# Editing a minibinder against a PH domain-containing protein

The target is a PH domain-containing protein from Rhodobacterales, possibly a single domain of it. Its site combines a helical surface rich in glycine and alanine with neighbouring strands that bear hydrophobic and charged side chains.

Target sequence: MAETDLKPDRSAYVRAHAWMAVIGMGGAMAVLWAVDSPHIWTGAAGGLAAIALRGWYMASEELAVVWTLTDTALTGPAERNIPLTQIKTTRAMGSYVQVITRTGDKHLIKYQADPAATLHAIERAKA

The starting binder has 65 residues and two helices. The second helix lies along the site, and its tail reaches the strands.

Starting sequence: NNEEKKERRRKLIERIPIYLALYIIFDKLAGDDGELKQFLFVTFVVLVITDIIVGKIDEELEGNQ

Folding the sequences together gives this model.
Amino acid sequence: MAETDLKPDRSAYVRAHAWMAVIGMGGAMAVLWAVDSPHIWTGAAGGLAAIALRGWYMASEELAVVWTLTDTALTGPAERNIPLTQIKTTRAMGSYVQVITRTGDKHLIKYQADPAATLHAIERAKA
Amino acid sequence: NNEEKKERRRKLIERIPIYLALYIIFDKLAGDDGELKQFLFVTFVVLVITDIIVGKIDEELEGNQ
Repeated sequence: MAETDLKPDRSAYVRAHAWMAVIGMGGAMAVLWAVDSPHIWTGAAGGLAAIALRGWYMASEELAVVWTLTDTALTGPAERNIPLTQIKTTRAMGSYVQVITRTGDKHLIKYQADPAATLHAIERAKA
Repeated sequence: NNEEKKERRRKLIERIPIYLALYIIFDKLAGDDGELKQFLFVTFVVLVITDIIVGKIDEELEGNQ
């Protein structure tokens, strides 16, 4: 029967890090400005460099996490197997889809190209 | 999920000393260039803070509650 891989999307990953970069750059510049630092541009450059380095370093780990949706279960790495009957709530949050089980466990399916489509696919399989 | 929290915290703990070592090496290589030293310091601080904040957010969203 149908099995759907819920793969992380590289574009969603880049967009999330772009937002982090904007926040990090702006925050660093604001702090430097508030303390009257002579080189505020280092906040922008340093913030961008930090987020870019983190994004590049973490990409191999984050983009390798693939969840699989089957007719009976939602399975993921690290031995995560969630029977569809145990899924209580499914939420889309930015580029993430959060799955909450009836026991209160929370699972994230990160960096989805279309979180709404992922959410609907899970709800459709659950019904 | 305690195993996942342990692994995430372990990886964070392992990364921070690496960031610090790299910062120290590059800071010494920058010599007396105050602009470059500030750039390196900002990079290090933002990197560490981002790792901590994203890790905490991930823990909250993936917690066993």

Nothing here is measured: all structures and effects on binding are a model's predictions. Each step edits the incumbent, the best binder so far, and edits carry forward only when the variant replaces it.

## Step 1: Phe39 to Glu, Leu61 to His

Binder Phe39 rests on target Thr42, Ala45, Gly46 and Ala49, while Leu61 covers target Met93 and Leu108 and makes a backbone hydrogen bond to Gln98. The variant is predicted to bind far worse. It cannot be placed reliably on the target, plausibly because two hydrophobic contacts turn polar at once.

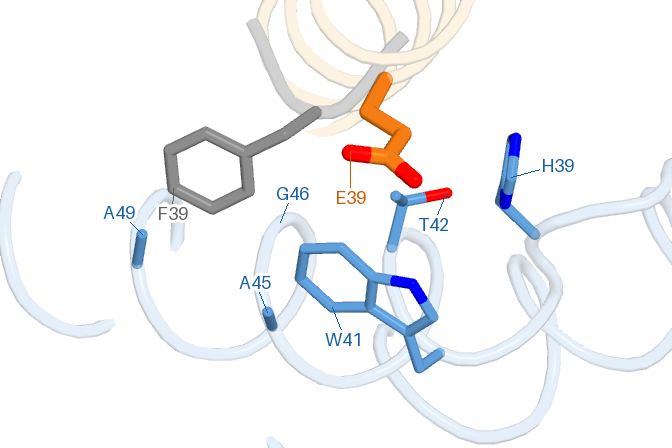
Phe39 (gray) to Glu (orange), overlaid on the earlier pose, with target Thr42, Ala45, Gly46 and Ala49 in blue. Dashes in these pictures mark polar contacts in a single prediction; the text follows the consensus of the predictions, so the two can differ.

## Step 2: Ile25 to Lys, Asn64 to His

Ile25 has no lasting target contact; Asn64, in the tail, hydrogen-bonds to target Asp105. Predicted binding is improved, and the variant becomes the incumbent. His64 keeps the bond and adds packing against target Gly104, which may help, though Lys25 could contribute indirectly.

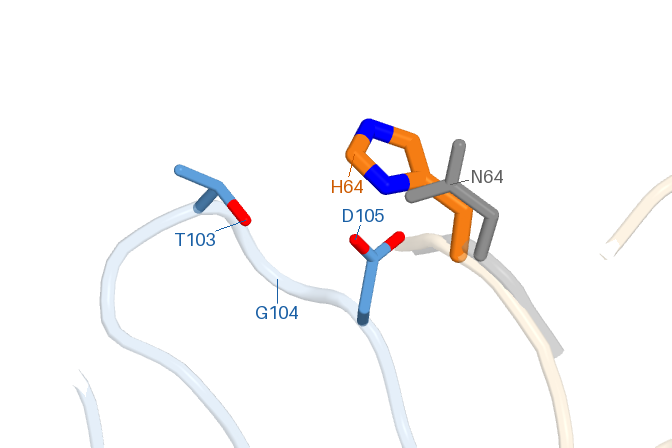
Asn64 to His, beside target Thr103, Gly104 and Asp105.

## Step 3: Ile18 to Leu, Val54 to Gln

Ile18 has no regular target partner, whereas binder Val54 leans on target Arg54. Predicted binding is essentially unchanged, so the incumbent stays. Gln54 preserves the contact, suggesting that this position tolerates a polar side chain.

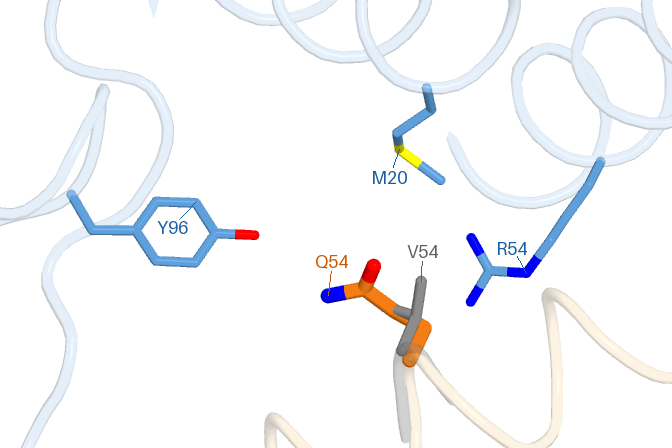
Val54 to Gln, near target Met20, Arg54 and Tyr96.

## Step 4: Glu62 to Pro, Gln65 to Glu

Binder Glu62 lies against target Leu108; Gln65 pairs its backbone with target Gly104 and touches Lys106. The variant comes out far behind in the prediction. Pro62 forms a backbone bond with target Lys106, but Glu65 disengages, His64 loses target Gly104, and Leu47 loses target Ala50. The tail probably sits less well.

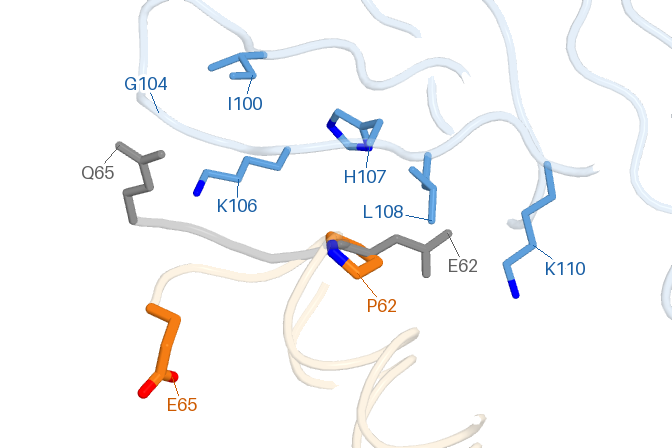
Glu62 to Pro and Gln65 to Glu, with target Gly104, Lys106 and Leu108.

## Step 5: Pro17 to Lys, Glu59 to Leu

Both residues sit in helices without consistently touching the target. The edits are predicted to boost binding and are kept. Neither new side chain engages the target, so direct contacts do not explain the gain. Removing proline may steady the first helix.

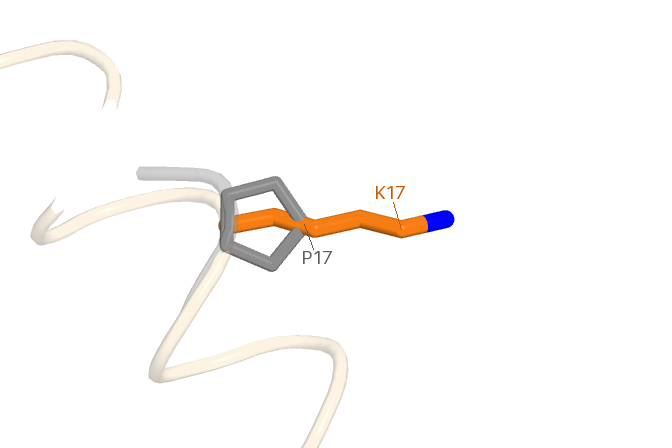
Pro17 to Lys, with no target residue close enough to draw.

## Step 6: Lys56 to Ile, His64 to Pro

Lys56 lacks a target partner, and His64 now only grazes target Asp105. Predicted binding is reduced. Ile56 remains unengaged, while Pro64 brushes target Gly104 and Asp105. Proline may restrict the tail, although the lost lysine could also matter.

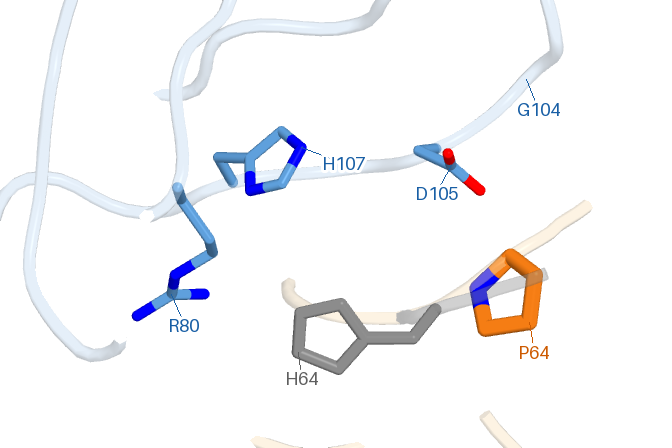
His64 to Pro, near target Gly104, Asp105 and His107.

## Step 7: Thr43 to Val, His64 to Pro

Thr43 sits against target Gly46, Ala49 and Ala50; His64 lightly meets target Asp105. The variant is inferior by the score. Val43 drops the Ala49 contact, and Pro64 again makes only glancing contact. Because the proline recurs, the loss cannot be assigned to valine.

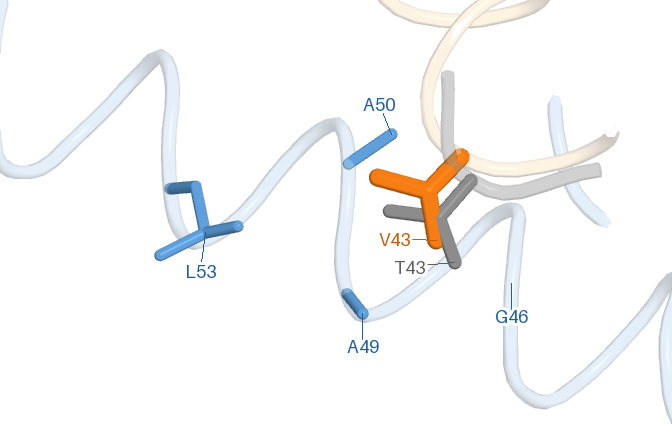
Thr43 to Val, facing target Gly46, Ala49, Ala50 and Leu53.

## Step 8: Asp51 to Glu, Leu61 to Ile

Asp51 forms a salt bridge with target Arg54, and Leu61 covers target Met93 and Leu108. The pair is predicted to diminish binding. Both replacements keep these contacts, and Glu51 also lies along Arg54, but binder Thr50 loses its contact with that arginine. Length and branching may matter even when chemistry is conserved.

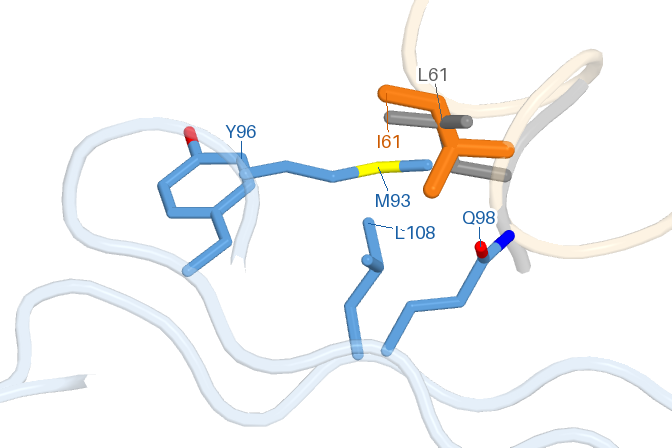
Leu61 to Ile, among target Met93, Gln98 and Leu108.

## Step 9: Asp27 to Val, Gly55 to Phe

Neither Asp27, in the first helix, nor Gly55, in the second, holds a target contact. The variant comes out ahead in the prediction and becomes the incumbent. The new residues make no lasting contact either. Replacing a flexible glycine may stiffen the binding helix, but that edit is not isolated.

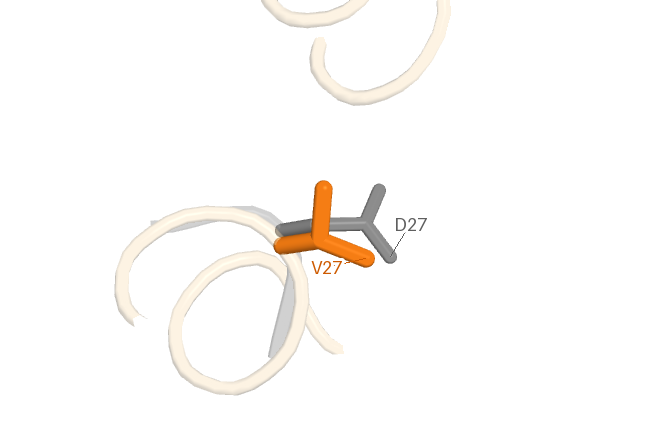
Asp27 to Val, with no target residue within drawing range.

## Step 10: Ile18 to Leu, Ala21 to Lys

Ile18 skims target Tyr57, and Ala21 has no target partner. Predicted binding is about level, and neither edit is kept. Leu18 meets Tyr57 more fully, while binder Gln65 loses its packing against target Lys106; these changes may offset each other.

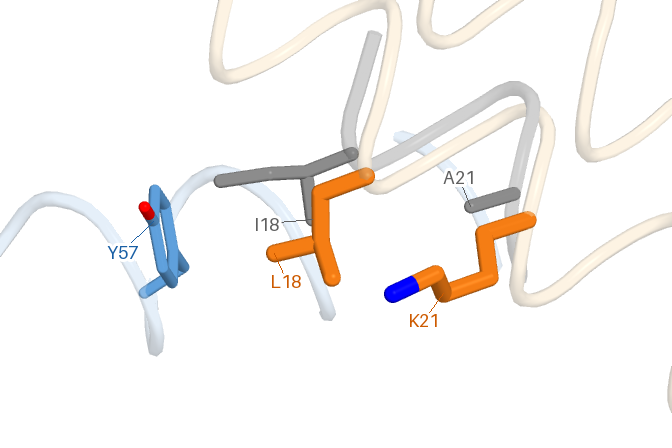
Ile18 to Leu and Ala21 to Lys, with target Tyr57.

## Step 11: Phe39 to Trp, Thr43 to Phe

Both residues face the target helix around Gly46 and Ala49. The variant is predicted to bind far worse. Trp39 retains the old partners, and Phe43 trades target Gly46 for Leu53. Contacts alone do not explain so large a loss; the added bulk may hinder close helix pairing.

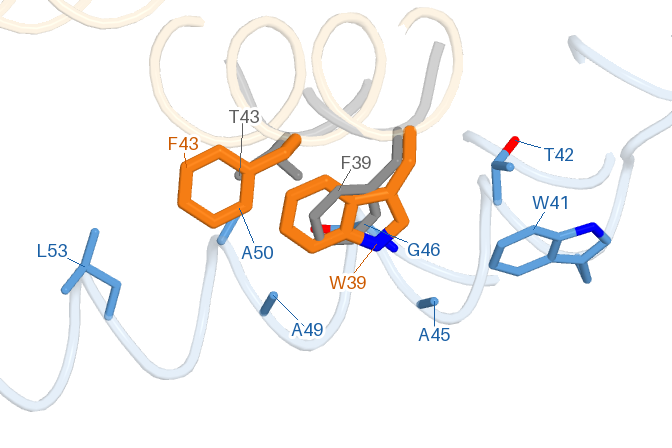
Phe39 to Trp and Thr43 to Phe, against target Thr42, Gly46, Ala49 and Leu53.

## Step 12: Arg15 to Val, Gln38 to Tyr

Arg15 lies across target Tyr57 and Met58. Gln38 hydrogen-bonds to target Ser37, Thr42 and the His39 backbone. Predicted binding is reduced. Val15 scarcely reaches Tyr57, and Tyr38 gains packing against target Leu32 but keeps only the Ser37 bond. Lost reach and lost hydrogen bonds are both plausible causes.

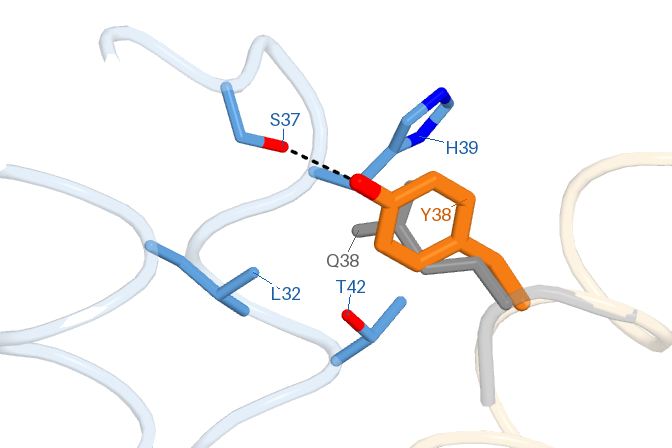
Gln38 to Tyr, beside target Leu32, Ser37, His39 and Thr42.

## Step 13: Glu35 to Thr, Gln65 to Leu

Glu35 hydrogen-bonds to target His39 and touches Trp41; Gln65 holds target Gly104 and Lys106. The prediction is roughly a tie, leaving the incumbent in place. Thr35 keeps both partners, while Leu65 disengages and neighbouring tail hydrogen bonds vanish. Some tail contacts therefore seem dispensable.

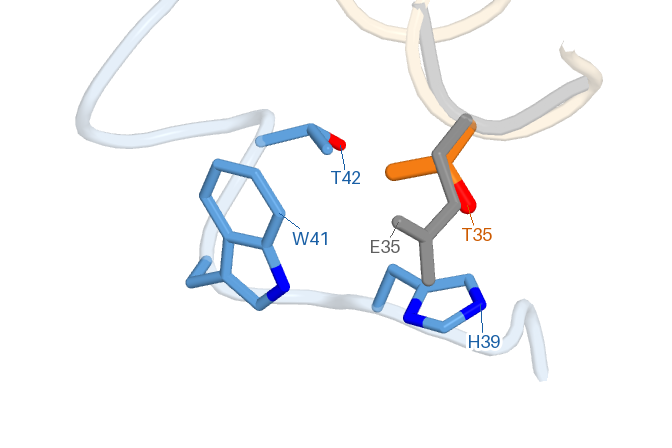
Glu35 to Thr, next to target His39, Trp41 and Thr42.

## Step 14: Leu61 to Ile, Gly63 to Asp

Leu61 covers target Met93 and Leu108, and Gly63 pairs its backbone with target Lys106. Predicted binding is sharply reduced. These contacts survive, but binder His64 loses its hydrogen bond and Gln65 detaches. Aspartate may sit poorly near target Asp105, compounding any cost of isoleucine.

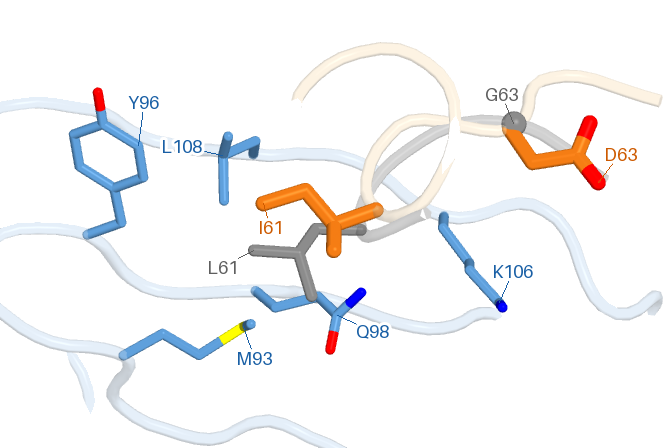
Leu61 to Ile and Gly63 to Asp, with target Met93, Gln98, Lys106 and Leu108.

## Step 15: Tyr19 to Phe, Leu61 to Thr

Tyr19 brushes target Tyr57, while Leu61 spans target Met93 and Leu108. The variant comes out behind in the prediction. Phe19 settles against Tyr57, but Thr61 loses Met93 and binder Arg15 loses target Met58. Threonine may be too small and polar for this patch.

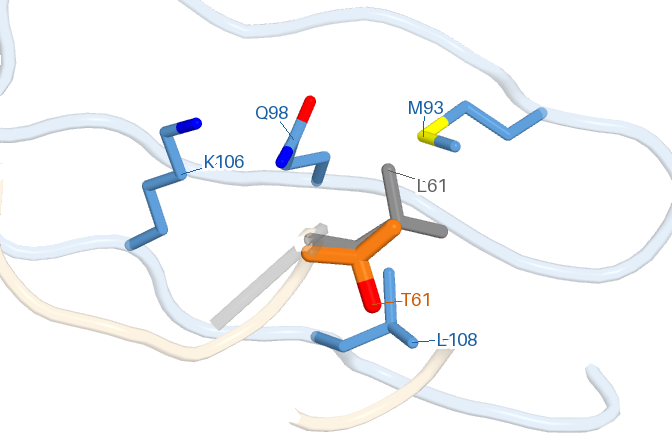
Leu61 to Thr, near target Met93, Gln98 and Leu108.

## Step 16: Glu35 to Pro, Gly63 to Ser

Glu35 engages target His39 and Trp41; Gly63 bonds to the backbone of target Lys106. Predicted binding is about the same, so the incumbent stays. Pro35 retains only packing against His39, and Ser63 keeps the backbone bond as the tail's contacts shift. Neither original residue appears essential.

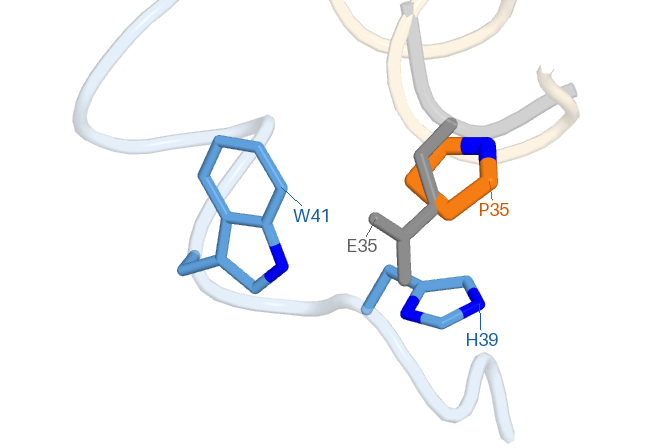
Glu35 to Pro, beside target His39 and Trp41.

## Step 17: Thr43 to Val, Glu60 to Pro

Thr43 contacts target Gly46, Ala49 and Ala50, while Glu60 just reaches target Lys106. The variant is far inferior by the score. Val43 again loses Ala49, and Pro60 only grazes target Gln98 and Lys106. Proline, lacking a backbone hydrogen-bond donor, may distort the helix just before binder Leu61.

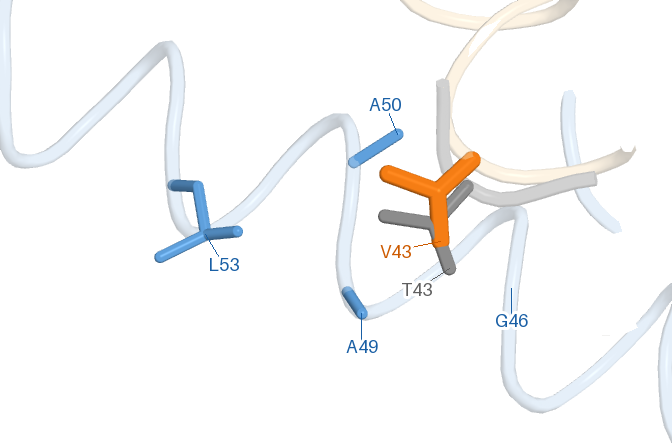
Thr43 to Val, with target Gly46, Ala49, Ala50 and Leu53.

## Step 18: Asn1 to Glu, Leu61 to Gln

Asn1 has no settled contact, and Leu61 rests on target Met93 and Leu108. The variant is predicted to bind worse. Gln61 keeps these partners and adds a hydrogen bond to target Gln98, while Glu1 approaches target Asp105. Charge repulsion, or an amide on a hydrophobic patch, may outweigh the new bond.

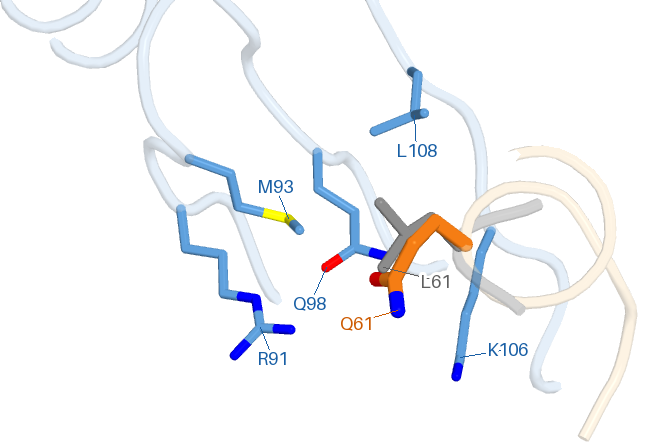
Leu61 to Gln, among target Met93, Gln98 and Leu108.

## The resulting design

The best design comes from step 9 and is predicted to bind far better than the start, with a confidently modelled interface. It carries Pro17 to Lys, Ile25 to Lys, Asp27 to Val, Gly55 to Phe, Glu59 to Leu and Asn64 to His. Of these residues, only His64 steadily contacts the target, suggesting that much of the gain is indirect.

Final sequence: NNEEKKERRRKLIERIKIYLALYIKFVKLAGDDGELKQFLFVTFVVLVITDIIVFKIDLELEGHQ

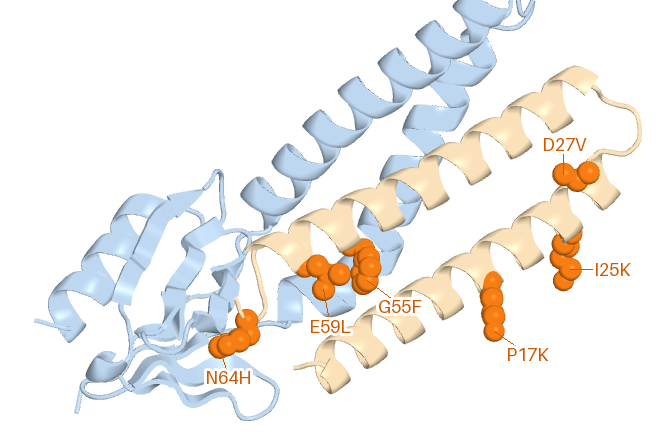
The final complex, with the target pale blue, the binder pale orange and the changed side chains as orange spheres.

## What this target wants

The predictions favor a helix lying close against the target's glycine- and alanine-rich surface, with binder Phe39 followed by the compact Val42, Thr43 and Val46. Binder Leu47, Thr50 and Val54 surround target Arg54, which pairs with the short acid Asp51. Binder Gln38 supplies hydrogen bonds, Asp58 pairs with target Lys110, and the long Arg15 reaches target Tyr57 and Met58.

Leucine is favored at binder position 61, over target Met93 and Leu108: every replacement tried falls behind, although each comes with a second edit. Positions 18, 35 and 54 appear more tolerant.

The predictions argue against enlarging binder positions 39 and 43 together, making 39 and 61 polar, adding acids at 63 or 65, or placing proline at 60, 62 or 64. These cautions, too, are inferred from paired edits.